Q: What is the starting design, and how does it sit on the target?

The target, a RidA family protein from Pseudomonadota: MNNEEIVRSGTTARWSDTVAWNGLLFLCEVPEKLDADIAAQAREMLGMLAKRLADNDSSPERLLSVTIYLPQAQDLARFNEIWEAWLPASCAPVRACIHAALTNPLMRVEIQAMAARRHSAH

The starting binder, a nanobody: QVKLEESGGGSVQAGGSLRLSCAASGHLFDRYVMGWFRQVPGKEREGVARIDNTTGSTWYADSVRDRFTISQDNAKNTVYLQMNSLKLEDTAIYYCTLVMYGRRGARDFTVVWGQGTQVTVSS

This is the structural model for those sequences.
Amino acid sequence: MNNEEIVRSGTTARWSDTVAWNGLLFLCEVPEKLDADIAAQAREMLGMLAKRLADNDSSPERLLSVTIYLPQAQDLARFNEIWEAWLPASCAPVRACIHAALTNPLMRVEIQAMAARRHSAH
Amino acid sequence: QVKLEESGGGSVQAGGSLRLSCAASGHLFDRYVMGWFRQVPGKEREGVARIDNTTGSTWYADSVRDRFTISQDNAKNTVYLQMNSLKLEDTAIYYCTLVMYGRRGARDFTVVWGQGTQVTVSS
């Protein structure tokens, strides 16, 4: 695979689950169980993120940049506790965390992430 | 196309009751969550109550818990909000909301908003 090739997975007319280019991995995750509180939604979303990173030759310690959308301002403190507990030590990415409405109004959190992929085993 | 038909709003005195209904029609997905958000002019919309059509699981905002009850008639794809012991602060525009989920993961959803139903509670 050459460095200029763009590789997309899970592509629909509206989104791709992942896009990889030049050793970089781009993805977004949202929680699925939206009748849950912020803590449950955040843990589910971060678990899904970890799994998708692992499936794409990456991991939480290889996160480079994240943007976190929290529609409700009061959720910030609780989200930060869960985020900090989930992160590997000394591996926090560049982070923006903003309050904004999401198009699915049941979501309490969404994350957009960029990560470094491991070089293929060679 | 999915459409929402809302009914049941109006004016009542504090302590009174109203019942809202919302019927979904068109090409519905198998799994969806229906419920209400409300908005006071100048403020952000807030969730009120919702029900998952497949599990029957309900959620209520703390401000309405024990006063409001959401229920469903899945044969008609209709949800009802029974609003009891109404307070002045319940005055708002109530929007029926439908979130439908497809099979391609958590990002595969469609959201439909109703046109809104005024509820006014007076002293």

A: Its Val33, Phe37, Val99, Phe109, Val111 and Trp113 gather around the target's Asn104–Met107 loop. Arg50 and Ser57 in CDR2 hydrogen-bond to target Leu34 and Asp35, while CDR3 reaches target Trp15. Numbering is sequential along each chain. All structures and binding effects here come from computation, not experiment.

Q: What does Val33Tyr + Tyr101Leu do? In CDR1, Val33 rests on target Leu106; in CDR3, Tyr101 touches target Leu34 and hydrogen-bonds to Asn104.

A: The pair outperforms the start in silico and is kept. Tyr33 spans target Leu34, Asp35 and Leu106 and hydrogen-bonds to the Leu34 backbone, while Leu101 only grazes Leu34. The larger ring's reach probably outweighs the lost bond to Asn104.

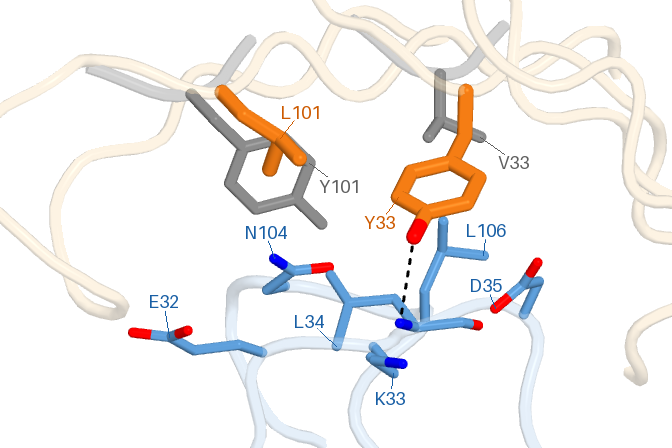
Val33Tyr + Tyr101Leu near target Leu34, Asp35, Asn104 and Leu106, with old side chains gray, new ones orange and target residues blue. In every panel, a dashed line is a polar contact in that particular model; the text goes by what most predictions agree on, which may be fewer bonds.

Q: And Met34Phe + Asp52Asn? Binder Met34 has no lasting target contact, and Asp52 now lies near target Asp35.

A: This is a better predicted binder and becomes the best design so far. Asn52 hydrogen-bonds to Asp35 as Ser57 lets go, and Phe34 makes no stable contact. Removing repulsion between two carboxylates is the likely benefit, though Phe34 could contribute indirectly.

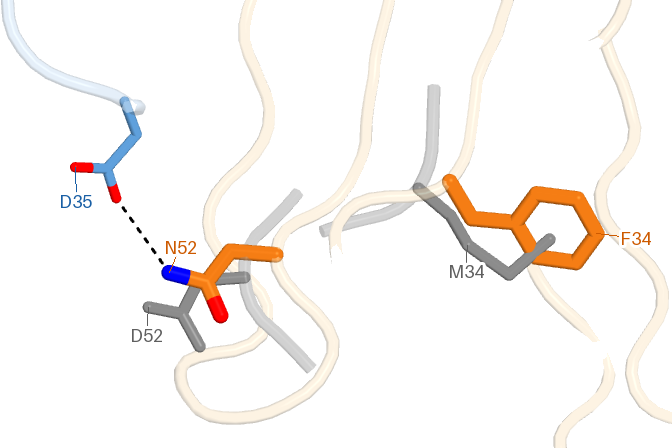
Asp52Asn + Met34Phe, shown with target Asp35.

Q: What about Arg107Leu + Val111Ser? These CDR3 residues lie against target Trp15 and Pro105, respectively.

A: It is inferior by the score to the best design so far. Leu107 touches target Trp15 and Val30, and Ser111 hydrogen-bonds to the Thr103 backbone, but binder Phe109 leaves target Met107. The new contacts may not repay that loss.

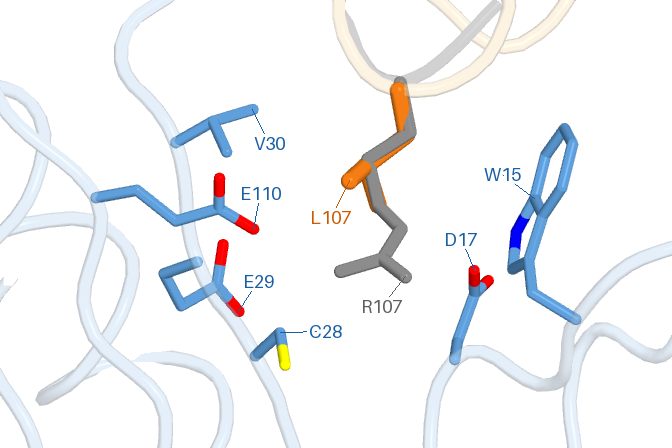
Arg107Leu near target Trp15 and Val30.

Q: How does Thr97Arg + Arg104Tyr + Ala106Asn + Asp108Ala fare? In that order, the originals graze target Pro105 and touch Thr12, Glu32 and Trp15.

A: It is expected to be a much weaker binder. No reliable binding arrangement emerges, so no single substitution can be blamed.

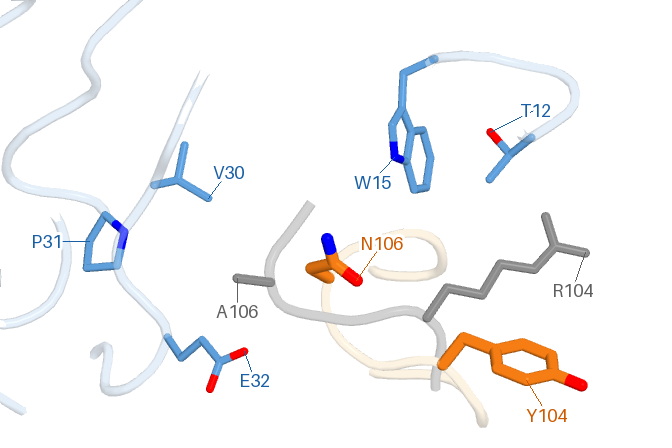
Ala106Asn + Arg104Tyr, overlaid on the earlier design's pose, near target Thr12, Trp15 and Glu32.

Q: And Arg107Ile + Val111His, again replacing the contacts with target Trp15 and Pro105?

A: This underperforms badly in silico. Its placement on the target is uncertain, leaving no contacts to explain why.

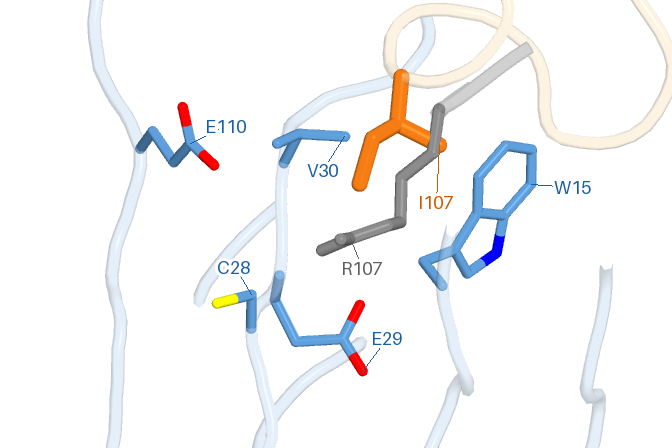
Arg107Ile near target Trp15 and Val30.

Q: What happens with Asn52Tyr + Ala106Lys? Asn52 hydrogen-bonds to target Asp35, and Ala106 touches target Glu32.

A: It is about level by the score and is not kept. Lys106 forms a salt bridge with target Glu29 and contacts Val30 and Met48, but approaches the target's positive Arg52. Tyr52 only brushes Asp35, Ser57 resumes bonding there, and Phe109 loses target Met107. Gains and losses seem to cancel.

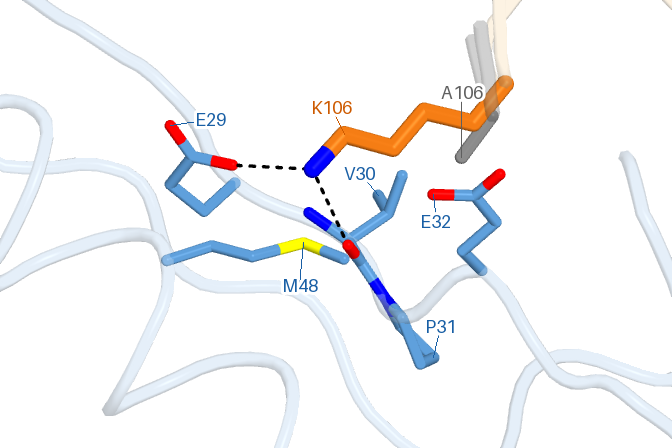
Ala106Lys near target Glu29, Val30 and Met48.

Q: And Asn52Gln + Arg107Lys, where the old residues meet target Asp35 and Trp15?

A: Predicted binding is essentially unchanged, so the best design so far stands. Gln52 loses Asp35, but Ser57 takes over. Lys107 keeps Trp15 and hydrogen-bonds to the backbone of target Cys28. These conservative swaps apparently preserve what matters.

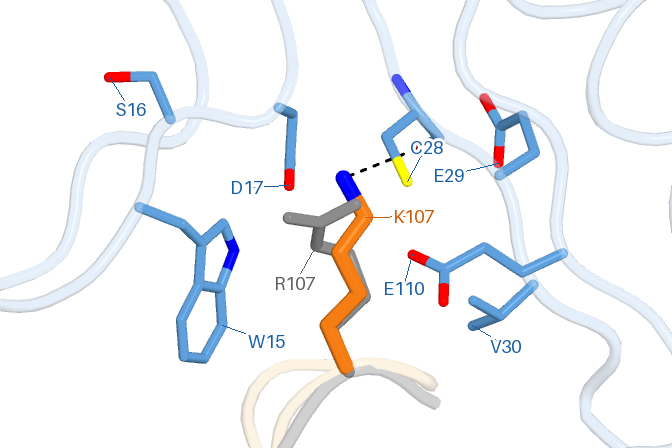
Arg107Lys near target Trp15 and Cys28.

Q: What of Val99Leu + Asp108Tyr + Phe109Tyr + Val111Gln? On the target, Val99 touches Pro105 and Leu106, Asp108 touches Trp15, Phe109 covers Thr103, Asn104 and Met107, and Val111 meets Pro105.

A: It is a far poorer predicted binder, with no dependable pose. All four side chains grow, so crowding is plausible but unconfirmed.

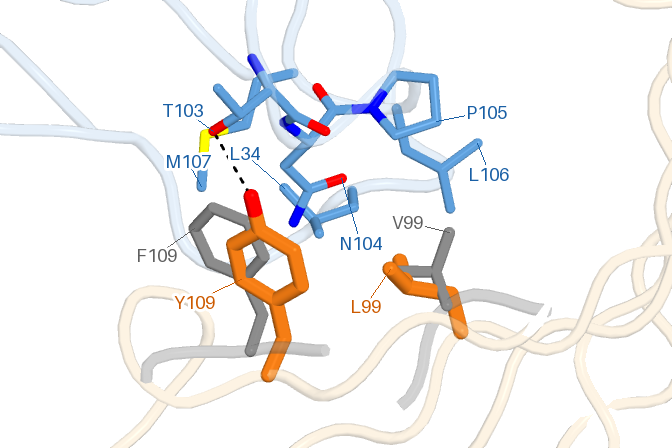
Phe109Tyr + Val99Leu beside the target's Thr103–Met107 loop.

Q: What does Tyr33Lys + Arg104His do? Tyr33 holds target Leu34, Asp35 and Leu106, and Arg104 touches target Thr12.

A: The result is far inferior by the score. Lys33 merely skims Leu106, His104 moves to target Trp15, and binder Arg50 nears the like-charged target Arg108. A flexible lysine probably cannot replace the ring's packing and backbone hydrogen bond, even beside an acid.

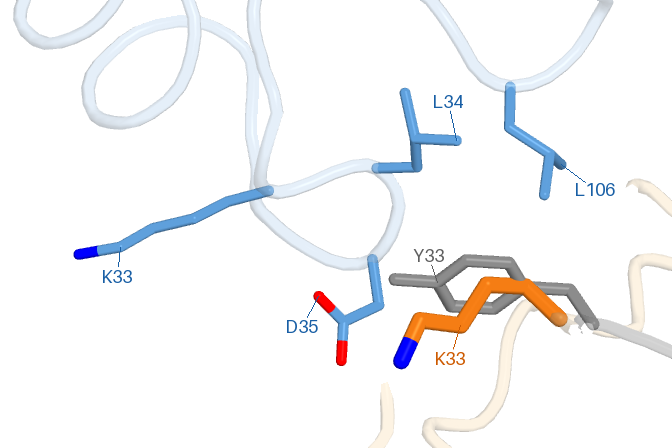
Tyr33Lys near target Leu34, Asp35 and Leu106.

Q: And Thr97Ile + Phe109Glu? Thr97 grazes target Pro105, while Phe109 covers Thr103, Asn104 and Met107.

A: It is expected to be a weaker binder. Ile97 settles against Pro105, but Val99 and Val111 lose it, and Glu109 retains only Asn104. A carboxylate likely suits this partly nonpolar patch poorly.

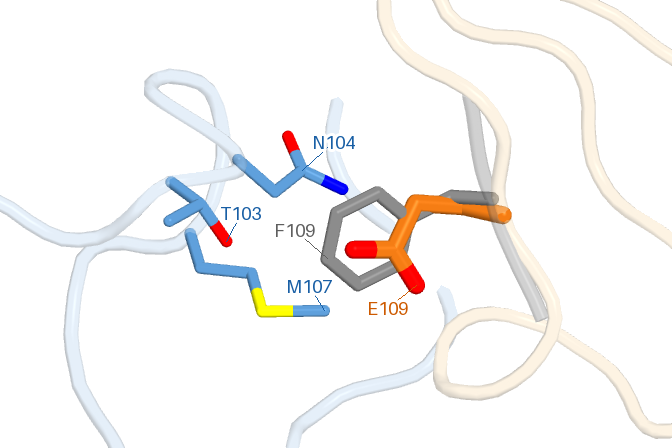
Phe109Glu near target Thr103, Asn104 and Met107.

Q: How about Arg104His + Phe109Leu, replacing the contacts with target Thr12 and the same patch?

A: It underperforms by a wide margin in silico. His104 meets target Trp15, Leu109 scarcely reaches Asn104, and both Tyr33 and Arg50 lose their bonds to the target Leu34 backbone. Hydrophobicity alone may not suffice at 109, though His104 could share responsibility.

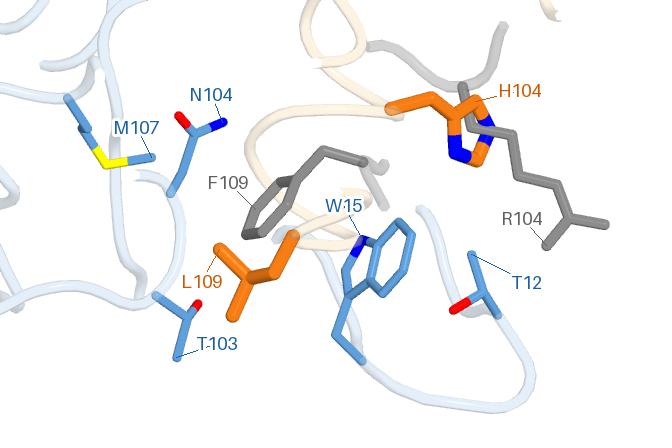
Phe109Leu + Arg104His near target Thr12, Trp15, Asn104 and Met107.

Q: And Ala106Phe + Phe109Leu, with Ala106 starting against target Glu32 and Phe109 on that patch?

A: This is a much poorer predicted binder, and no convincing complex forms. Leu109 is common to this step and the previous one, which casts suspicion on it without isolating it.

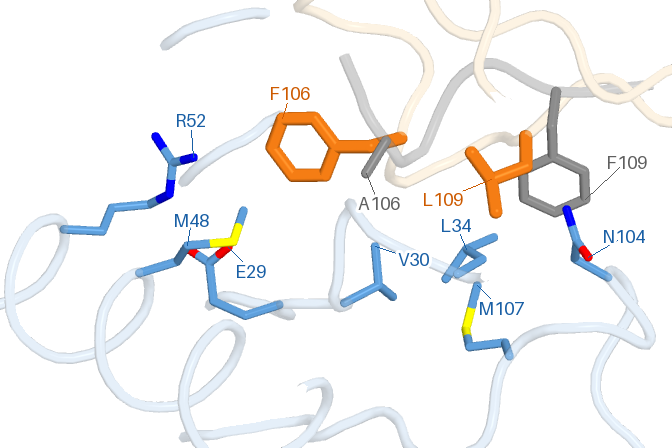
Ala106Phe + Phe109Leu near target Val30, Met48, Asn104 and Met107.

Q: What comes of Tyr33Ile + Asn52Ser? The old residues hydrogen-bond to the target's Leu34 backbone and to Asp35, respectively.

A: The variant is inferior by the score. Ile33 still touches target Leu34 and Leu106, and Ser52 touches Asp35, but both hydrogen bonds disappear, which probably explains the decline.

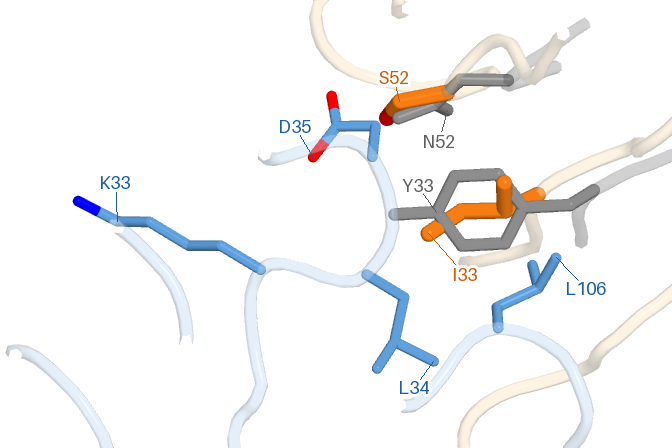
Tyr33Ile + Asn52Ser near target Leu34, Asp35 and Leu106.

Q: And Tyr33Ile + Phe34Met + Asn52Ser + Arg104Pro? Besides that same pair, this replaces Phe34, which has no stable contact, and Arg104, which touches target Thr12.

A: It is expected to be a far weaker binder. The same bonds are missing, Pro104 only brushes target Glu32, and binder Ala106 and Asp108 lose target Glu32 and Trp15. Proline may reshape CDR3, although the return to Met34 could also matter.

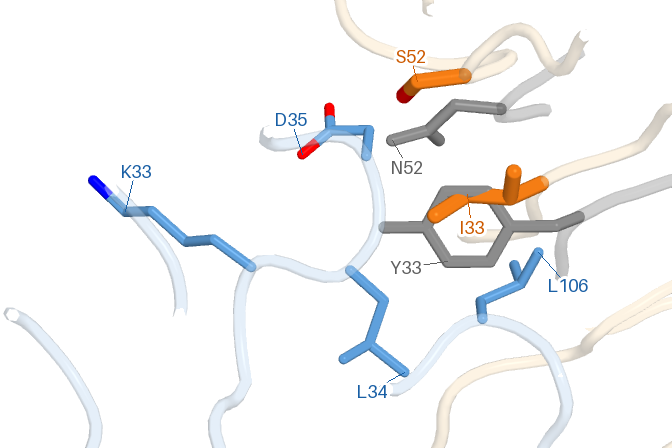
Tyr33Ile + Asn52Ser beside target Lys33, Leu34, Asp35 and Leu106.

Q: What about Thr97Pro + Val99Ile? Thr97 skims target Pro105, and Val99 rests on Pro105 and Leu106.

A: It underperforms in silico. Pro97 packs against Pro105 and Ile99 adds target Asn104, so their contacts do not explain the drop. Binder Arg50 approaching target Arg108, or proline straining its strand, might contribute.

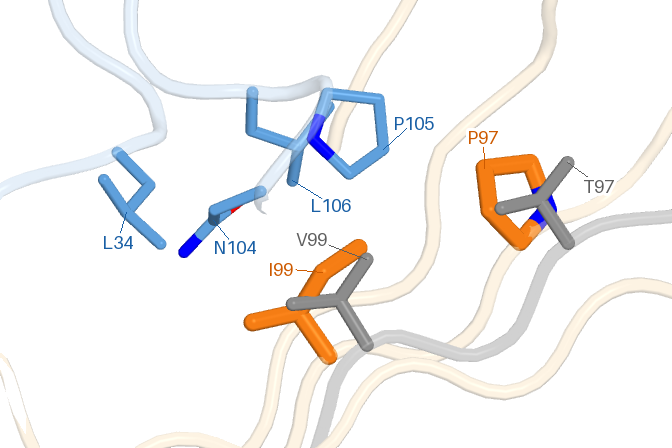
Val99Ile + Thr97Pro near target Asn104, Pro105 and Leu106.

Q: And Asp30Ser + Thr54Lys + Ser57Arg + Val111Pro? Asp30 and Thr54 lack lasting contacts, Ser57 grazes target Asp35, and Val111 touches target Pro105.

A: This is superior by the score and is kept. Arg57 forms a salt bridge with Asp35, Tyr33 gains a hydrogen bond to it, and framework Glu44 bonds to target His99. Ser30 and Lys54 make no stable contact, and Pro111 only brushes target Thr103 and Pro105. Charge pairing at Asp35 is a plausible cause, but no substitution is tested alone.

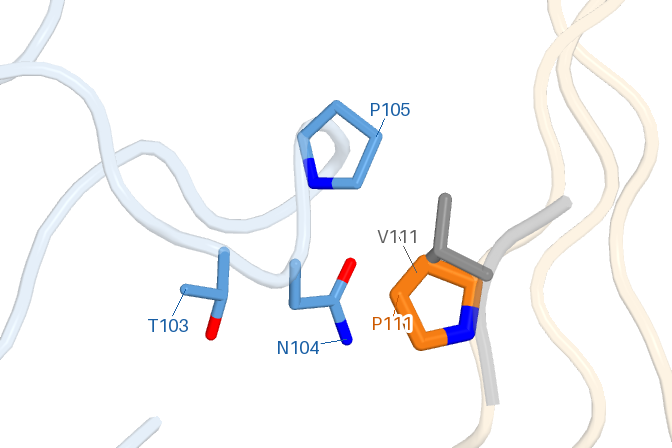
Val111Pro near target Thr103, Asn104 and Pro105.

Q: Which design is best overall?

A: That one, which carries Asp30Ser + Val33Tyr + Met34Phe + Asp52Asn + Thr54Lys + Ser57Arg + Tyr101Leu + Val111Pro. It is a far better predicted binder than the start, with a confidently modelled interface.

Its sequence: QVKLEESGGGSVQAGGSLRLSCAASGHLFSRYYFGWFRQVPGKEREGVARINNKTGRTWYADSVRDRFTISQDNAKNTVYLQMNSLKLEDTAIYYCTLVMLGRRGARDFTPVWGQGTQVTVSS

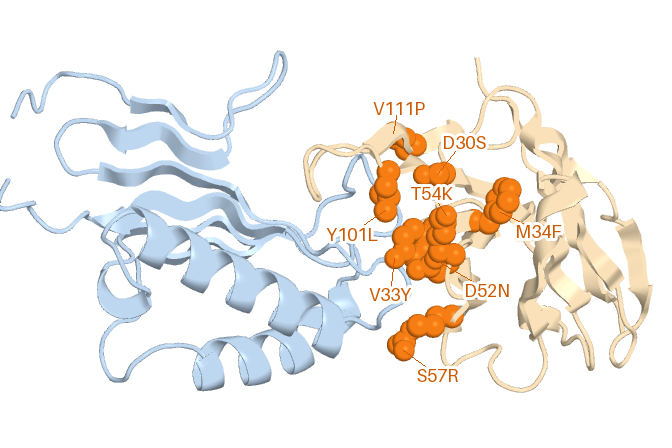
The whole final complex, with the target pale blue, the binder pale orange and side chains that differ from the start as orange spheres.

Q: What does this target want from a binder?

A: The predictions favor hydrogen-bond donors and positive charge around target Leu34 and Asp35: tyrosine at binder position 33, arginine at 50 and 57, and a neutral residue at 52. They favor nonpolar cover for the target's Thr103–Met107 loop from Phe37, Val99, Phe109 and Trp113, with Arg104, Arg107 and Asp108 against target Trp15. Lysine also appears tolerable at 107.

They disfavor an acid beside target Asp35, giving up the rings at 33 or 109, replacing Arg104, and sweeping changes to CDR3. Every step combines substitutions, so these preferences for individual positions remain inferences.